A lysine in a loop of the target, a rhodanese-like domain-containing protein from Flavobacteriaceae, stands out at this site. The starting nanobody meets it with a salt bridge, a hydrogen bond and close packing, all from CDR3. Nearby, target helices mix glutamates with nonpolar side chains.

Target sequence: MITLEDFKKEVIGKNVQLIDVRTKREYISGHIDNAILIPIANKEYFITEVQKLDKNKPVYIYCHTGVRSKKASSLLEEIGFLKIYNFTDGWKVWSKQQTP

Starting nanobody: EVQLVESGGGVVQPGGSLRLSCAASGFTSSRYYMYWYRQAAGIERELIASIMSSGRTLYVDSVKGRFTISRDNSENTMYLQMNSLRAEDTGLYYCATTIKLRGEAVDVWGQGTLVTVSS

The two are predicted to dock like this:
């Protein structure tokens, strides 16, 4: 679990492994800059795509409100990722910060 | 030494069956996700099946209902039962996992076993 402020420090302007686990429709409607879409809804696809990531490097994950990303976090841990940061505030909180 | 060794590949007619084995040594395989990959000529390796530490299994659509992954923890061995084999199943079959070794994630691969489905 990572706070909004720590997430901003770790992610903004950095070359990090940032994963959006929401649906494609949600992603197209708006997402955190540089996030890679890997939907959790299809577990076999999710497991396949995350093998392309570096398991020794931090991975930051989010969804809309943290529910789906908690499930994704558990899968990443079981797969062998060492440093998993779940941004539980998600797109819901992030998108409000971008509104004037 | 940490190692995965595949066996059980061979030549089989379409519609036939084969059982692949993946023997693990140097670590307890039941504590990790274990994977089967295959590689057809001219194509990148593709993940086809996985078994979680809990024993739950996942399959890609092209093999669902035909392939069954299983585990024998007393033998530290994973299996892939392949039924109703098709020509498109031809390829090198690898088992793989990621283990934690000296604080790092380490990918472990077998050398592969060849499956040829031909008439």
């Amino acid at each position: 679990m990572i706070t909004l402020e720590d997430f901003k420090k770790e992610v903004i302007g950095k070359n990090v492994q940032l994963i959006d686990v929401r649906t494609k429709r949600e992603y197209i409607s708006g997402h955190i800059d540089n996030a890679i879409l890997i939907p959790i809804a299809n577990k076999e696809y999710f497991i396949t795509e995350v093998q392309k990531l570096d398991k020794n490097k931090p991975v930051y994950i989010y969804c809309h409100t943290g529910v789906r990303s908690k499930k994704a976090s558990s899968l990443l841990e079981e797969i062998g990722f060492l440093k998993i940061y779940n941004f539980t505030d998600g797109w819901k909180v992030w998108s409000k910060q971008q509104t004037p | 030494e940490v190692q995965l060794v595949e066996s059980g590949g061979g030549v089989v007619q379409p519609g036939g069956s084969l059982r692949l084995s993946c023997a693990a040594s140097g670590f307890t395989s039941s504590r990790y996700y274990m994977y089967w990959y295959r590689q057809a000529a001219g194509i990148e390796r593709e993940l086809i099946a996985s078994i979680m530490s809990s024993g739950r299994t996942l399959y890609v659509d092209s093999v669902k209902g035909r392939f069954t992954i299983s585990r024998d923890n007393s033998e530290n061995t994973m299996y892939l039962q392949m039924n109703s084999l098709r020509a498109e199943d031809t390829g090198l079959y690898y088992c793989a996992t990621t283990i934690k070794l000296r604080g790092e994630a380490v990918d472990v691969w077998g050398q592969g076993t060849l499956v040829t489905v031909s008439s």

The lysine is the target's K55, and its binder partners are T98, A105 and D107. Numbering is sequential along each chain, with no antibody scheme. Every structure and binding outcome here comes from computation rather than experiment. Each candidate is built on and compared with the reference, the best design so far.

## Candidate 1: A105→P

The binder's A105, in CDR3, rests against target K55 and L82 and makes a backbone hydrogen bond to N56. Does binding go down after A105→P?

Yes, predicted binding goes down, and the start remains the reference. No reliable pose emerges. Proline restricts the backbone and lacks an amide hydrogen, which may disturb the link to N56.

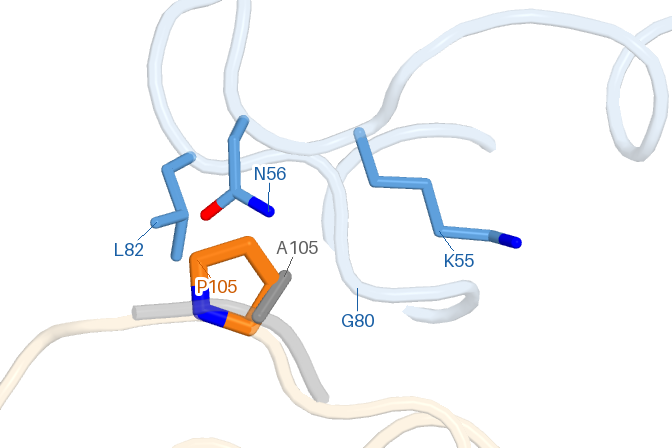
A105→P is laid onto the reference pose, with the old side chain gray, the new one orange, and target K55, N56, G80 and L82 blue. Throughout, dashed lines are the polar contacts of just the one model drawn; only those that persist from model to model count as bonds in the text.

## Candidate 2: Y33→H

In CDR1, Y33 lies against the target's I47, E78 and I79. Does Y33→H make the binder less sticky?

Yes, it is predicted to be less sticky, and the mutation is dropped. The variant cannot be placed with confidence. Histidine is probably too polar for a patch containing two isoleucines.

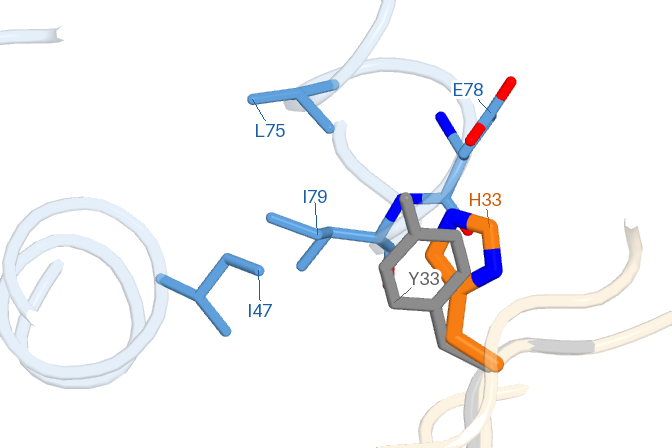
Y33→H is overlaid on the reference pose beside target I47, L75, E78 and I79.

## Candidate 3: S53→R

S53, in CDR2, has no lasting contact with the target. Does S53→R improve binding?

Yes, predicted binding improves, and this becomes the reference. R53 forms a salt bridge with target E77, lies against E78 and makes a backbone hydrogen bond to it. The long, positive side chain appears to reach an acidic patch that serine cannot.

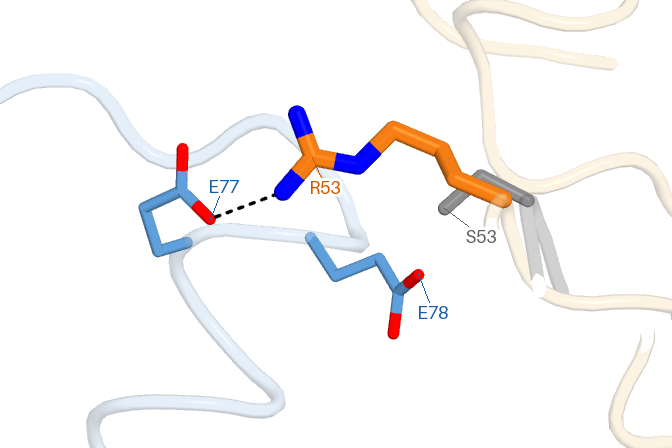
S53→R is shown with target E77 and E78.

## Candidate 4: R53→Y

The binder's R53 now engages target E77 and E78. What consequence does R53→Y have?

Modelled binding becomes much weaker, so arginine stays. There is no dependable pose to inspect, but an uncharged tyrosine cannot keep the salt bridge, a likely part of the cost.

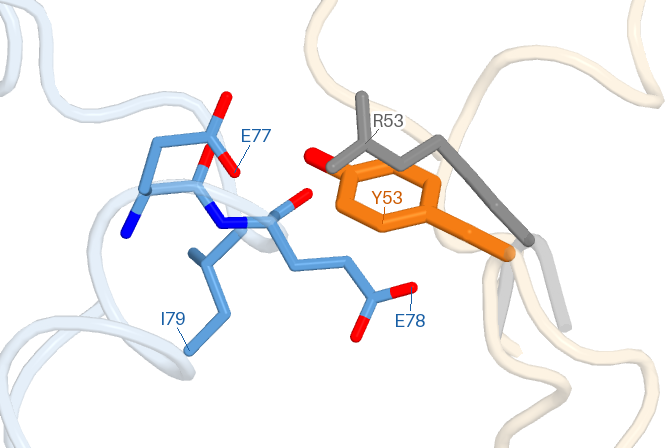
R53→Y is laid onto the reference pose near target E77, E78 and I79.

## Candidate 5: Y35→L and T98→M

Y35 in CDR1 hydrogen-bonds to target Q51, while T98 in CDR3 leans on target K55. Do Y35→L and T98→M together do anything to binding?

Yes, they greatly weaken it in the prediction, and neither is kept. The binding geometry is uncertain. Leucine cannot supply tyrosine's hydrogen bond and methionine may crowd K55, but their effects cannot be separated.

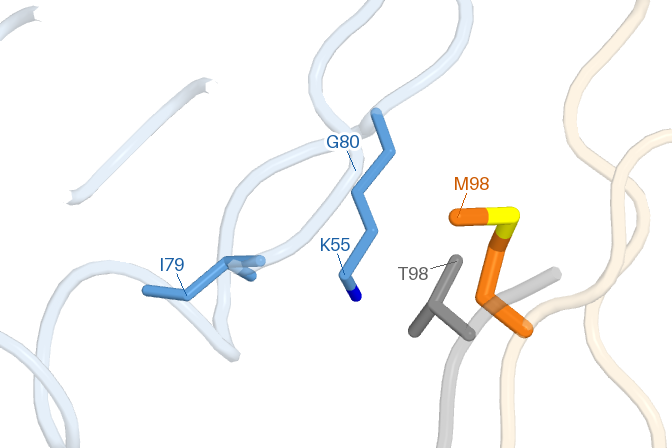
T98→M is shown with target K55, I79 and G80.

## Candidate 6: M52→I

M52, in CDR2, sits against target E78. What happens to binding with M52→I?

Predicted binding decreases sharply, and the reference stands. I52 only grazes E78, the pose shifts, and neighbouring R53 loses its contacts with E77 and E78. Isoleucine branches close to the backbone, which may push this loop out of position.

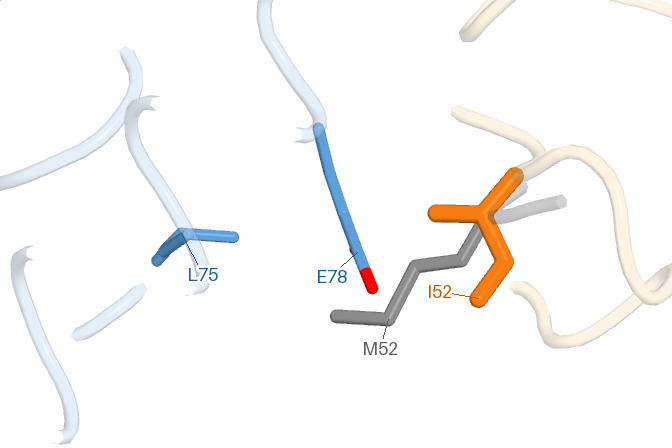
M52→I is shown with target L75 and E78.

## Candidate 7: Y33→L

In the current reference, Y33 touches target L75, E78 and I79. Does binding go down after Y33→L?

No, it is predicted to go up instead, and L33 joins R53 in the reference. Leucine keeps the contacts with E78 and I79. Elsewhere, binder L47 gains contact with target T48, and binder T98 gains a hydrogen bond to K55. A smaller side chain that, unlike histidine, is nonpolar may let the surfaces settle together.

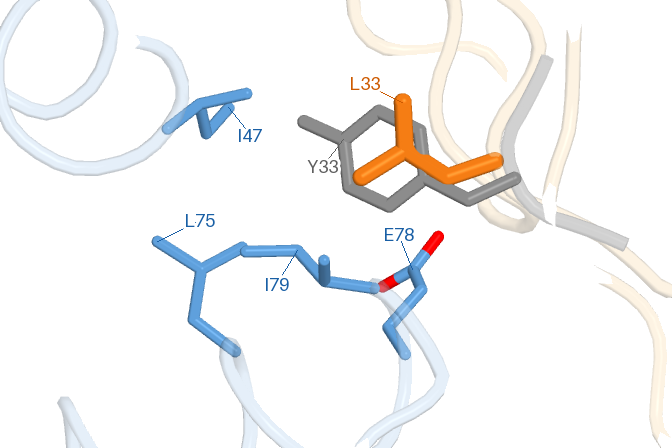
Y33→L is shown with target I47, L75, E78 and I79.

## Candidate 8: E104→R

E104, in CDR3, only brushes target N56 and L82. Does E104→R make the binder less sticky?

No, it is computed to be about equally sticky, so E104 stays. Arginine makes the same faint contacts, suggesting that charge matters little at this edge of the interface.

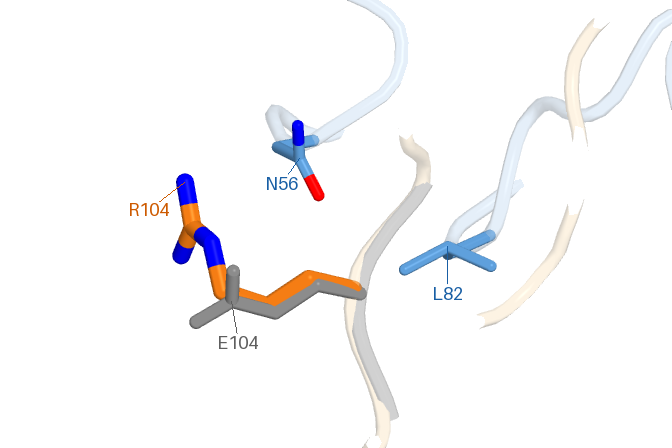
E104→R is shown with target N56 and L82.

## Candidate 9: Y35→T and T98→S

Binder Y35 rests on target I47 and hydrogen-bonds to Q51, while binder T98 both touches and hydrogen-bonds to K55. Do Y35→T and T98→S improve binding?

No, they make predicted binding far worse and are discarded. T35 scarcely reaches Q51, S98 touches K55 without the hydrogen bond, and binder L33 loses target I79. Keeping hydroxyl groups seems insufficient without the shapes that position them, though either mutation could dominate the loss.

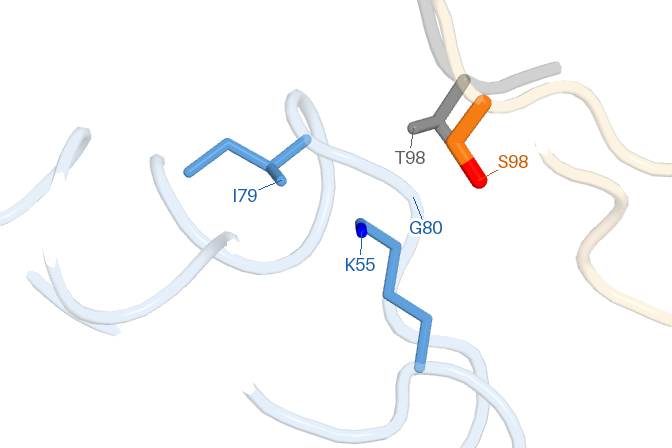
T98→S is shown with target K55, I79 and G80.

## Candidate 10: A105→Q

Binder A105 still sits against target K55 and L82, with its backbone bonded to N56. What consequence does A105→Q have?

Computed binding becomes much weaker, and alanine is retained. No trustworthy pose is found. The longer glutamine may be hard to accommodate where CDR3 meets the target's loops.

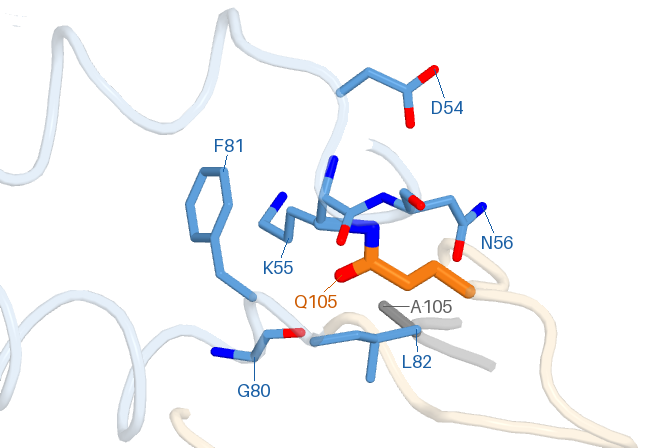
A105→Q is shown among target residues including K55, N56, G80 and L82.

## Candidate 11: L33→I and S50→K

Binder L33 contacts target E78 and I79, and S50 in CDR2 just skims target E44. Do L33→I and S50→K affect binding at all?

Yes, they are predicted to weaken it severely, and neither carries forward. The complex has no convincing arrangement. Isoleucine's branching or lysine's length might fit poorly, but this pair cannot show which matters.

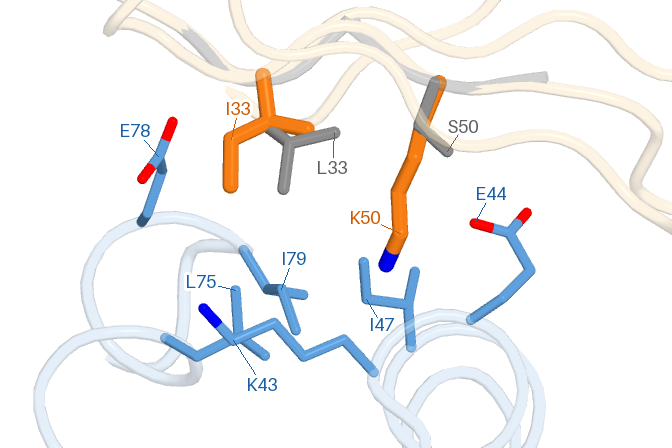
L33→I and S50→K are overlaid on the reference pose with target K43, E44, I47, L75, E78 and I79.

## Candidate 12: T98→D and A105→S

Binder T98 hydrogen-bonds to target K55 and lies against it, while binder A105 contacts K55, N56 and L82. What happens with T98→D and A105→S?

Expected binding decreases steeply, leaving the reference unchanged. An aspartate near a lysine might look attractive, but no reliable pose supports that pairing. Added polarity at either position may spoil the packing around K55.

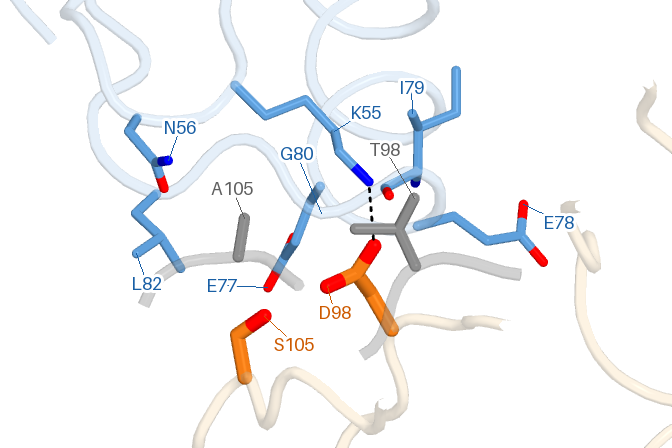
T98→D and A105→S are shown among target residues including K55, N56, I79 and L82.

## Candidate 13: M52→F and R56→E

In CDR2, M52 touches target E78, and R56 holds its positive charge near the target's likewise positive K43. Does binding go down after M52→F and R56→E?

No, modelled binding goes up instead, and both mutations enter the reference. F52 reaches L75 as well as E78, and E56 makes only glancing contact with K43. Binder L47 loses its contact with target T48. Broader packing and relief of charge repulsion are both plausible reasons, and neither mutation is tested alone.

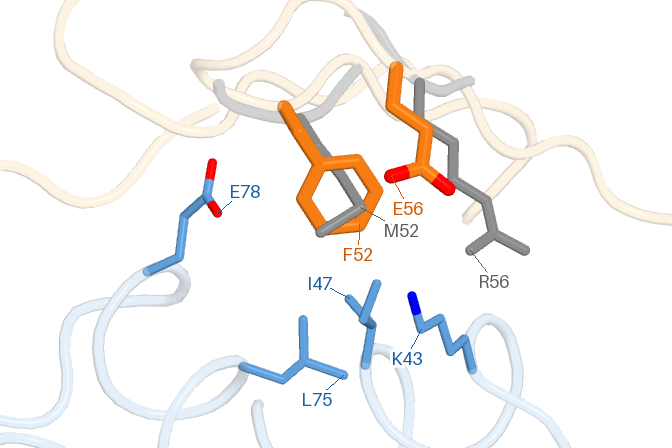
M52→F and R56→E are shown with target K43, I47, L75 and E78.

## Candidate 14: A105→Q

With F52 and E56 in place, binder A105 keeps its contacts with target K55, N56 and L82. Does A105→Q make this version less sticky?

Yes, it is predicted to be less sticky, so alanine stays. This time glutamine has a defined pose, preserving those contacts while also touching target G80 and hydrogen-bonding to its backbone. The contacts do not explain the decline, and they show that extra interactions need not improve a design.

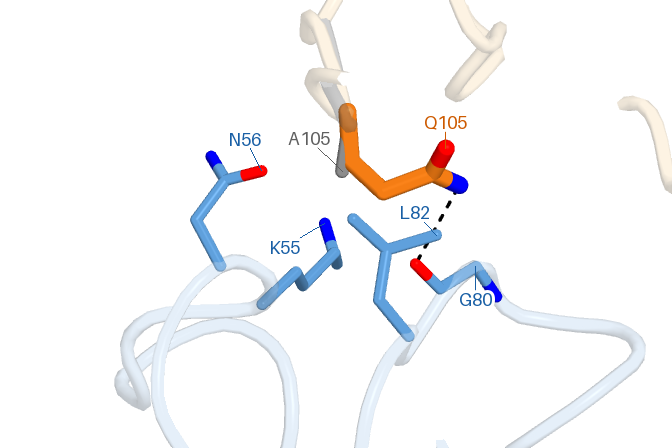
A105→Q is shown with target K55, N56, G80 and L82.

## Candidate 15: Y35→P and R53→L

Binder Y35 engages target I47 and Q51, and binder R53 now forms salt bridges with both E77 and E78. Do Y35→P and R53→L improve binding?

No, predicted binding is far worse, and both are dropped. P35 has no stable target contact. L53 retains the packing and backbone hydrogen bond with E78 but loses the salt bridges, while binder V60 gains contact with target E44. The losses at either mutated position, or both, could account for the result.

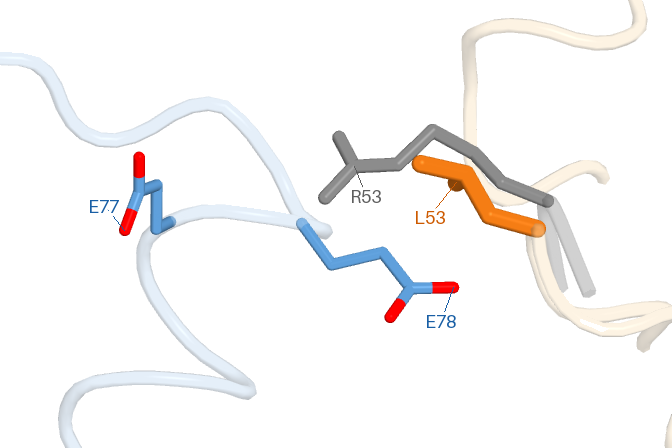
R53→L is shown with target E77 and E78.

## Candidate 16: E104→D

Binder E104 remains at the fringe of target N56 and L82. What consequence does E104→D have?

Essentially none: computed binding is about the same, and the reference holds. The shorter aspartate touches those residues just as lightly. Together with the arginine result, this suggests a tolerant position.

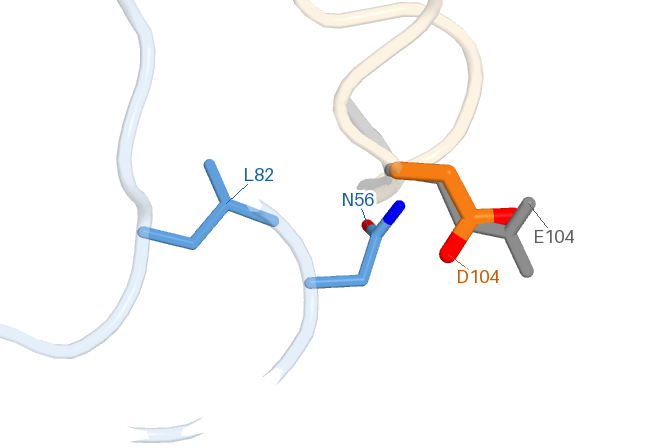
E104→D is shown with target N56 and L82.

## Candidate 17: L33→F

Binder L33 nestles against target E78 and I79. Does L33→F do anything to binding?

Yes, it weakens predicted binding, and leucine stays. F33 adds contact with target I47, but binder R53 loses its salt bridge to E77. As with tyrosine, a bulky ring here may compromise the fit elsewhere.

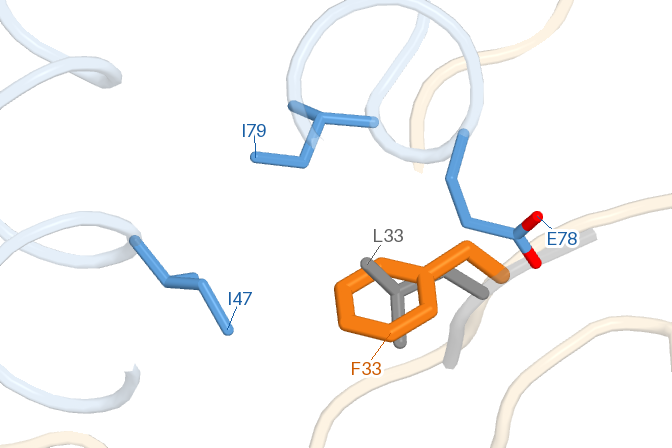
L33→F is shown with target I47, E78 and I79.

## Which design comes out best?

Candidate 13 is the overall best, carrying Y33→L, M52→F, S53→R and R56→E. Its predicted binding is far better than the start's, and its interface is modelled with confidence.

Final sequence: EVQLVESGGGVVQPGGSLRLSCAASGFTSSRYLMYWYRQAAGIERELIASIFRSGETLYVDSVKGRFTISRDNSENTMYLQMNSLRAEDTGLYYCATTIKLRGEAVDVWGQGTLVTVSS

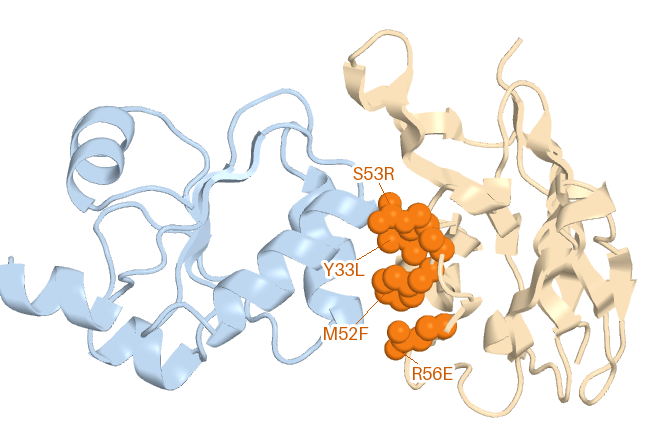
The whole final complex is shown with the target pale blue, the binder pale orange, and side chains that differ from the start as orange spheres.

## What does this target want from a binder?

Along the target's helices, the predictions favor a long, positive side chain at binder position 53, where arginine pairs with E77 and E78. At position 33 they favor leucine against E78 and I79. Binder Y35 supplies a ring against I47 and a hydrogen bond to Q51, although its replacements are tested only alongside other mutations. F52 and E56 are favored as a pair, covering target L75 and E78 and removing a positive charge near K43. Binder L47 and L58 add contact with target I47, K43 and E44.

At the target's loops, the predictions favor keeping CDR3 as it starts: a small alanine at 105, with T98 hydrogen-bonding to K55, D107 balancing that lysine's charge and K100 lying against L82. Position 104 accepts either charge.

On the binder, the predictions argue against rings at 33, isoleucine at 52, tyrosine at 53, and proline or glutamine at 105. Every paired change that removes Y35 or T98 also fares far worse, so the computed results favor leaving both in place.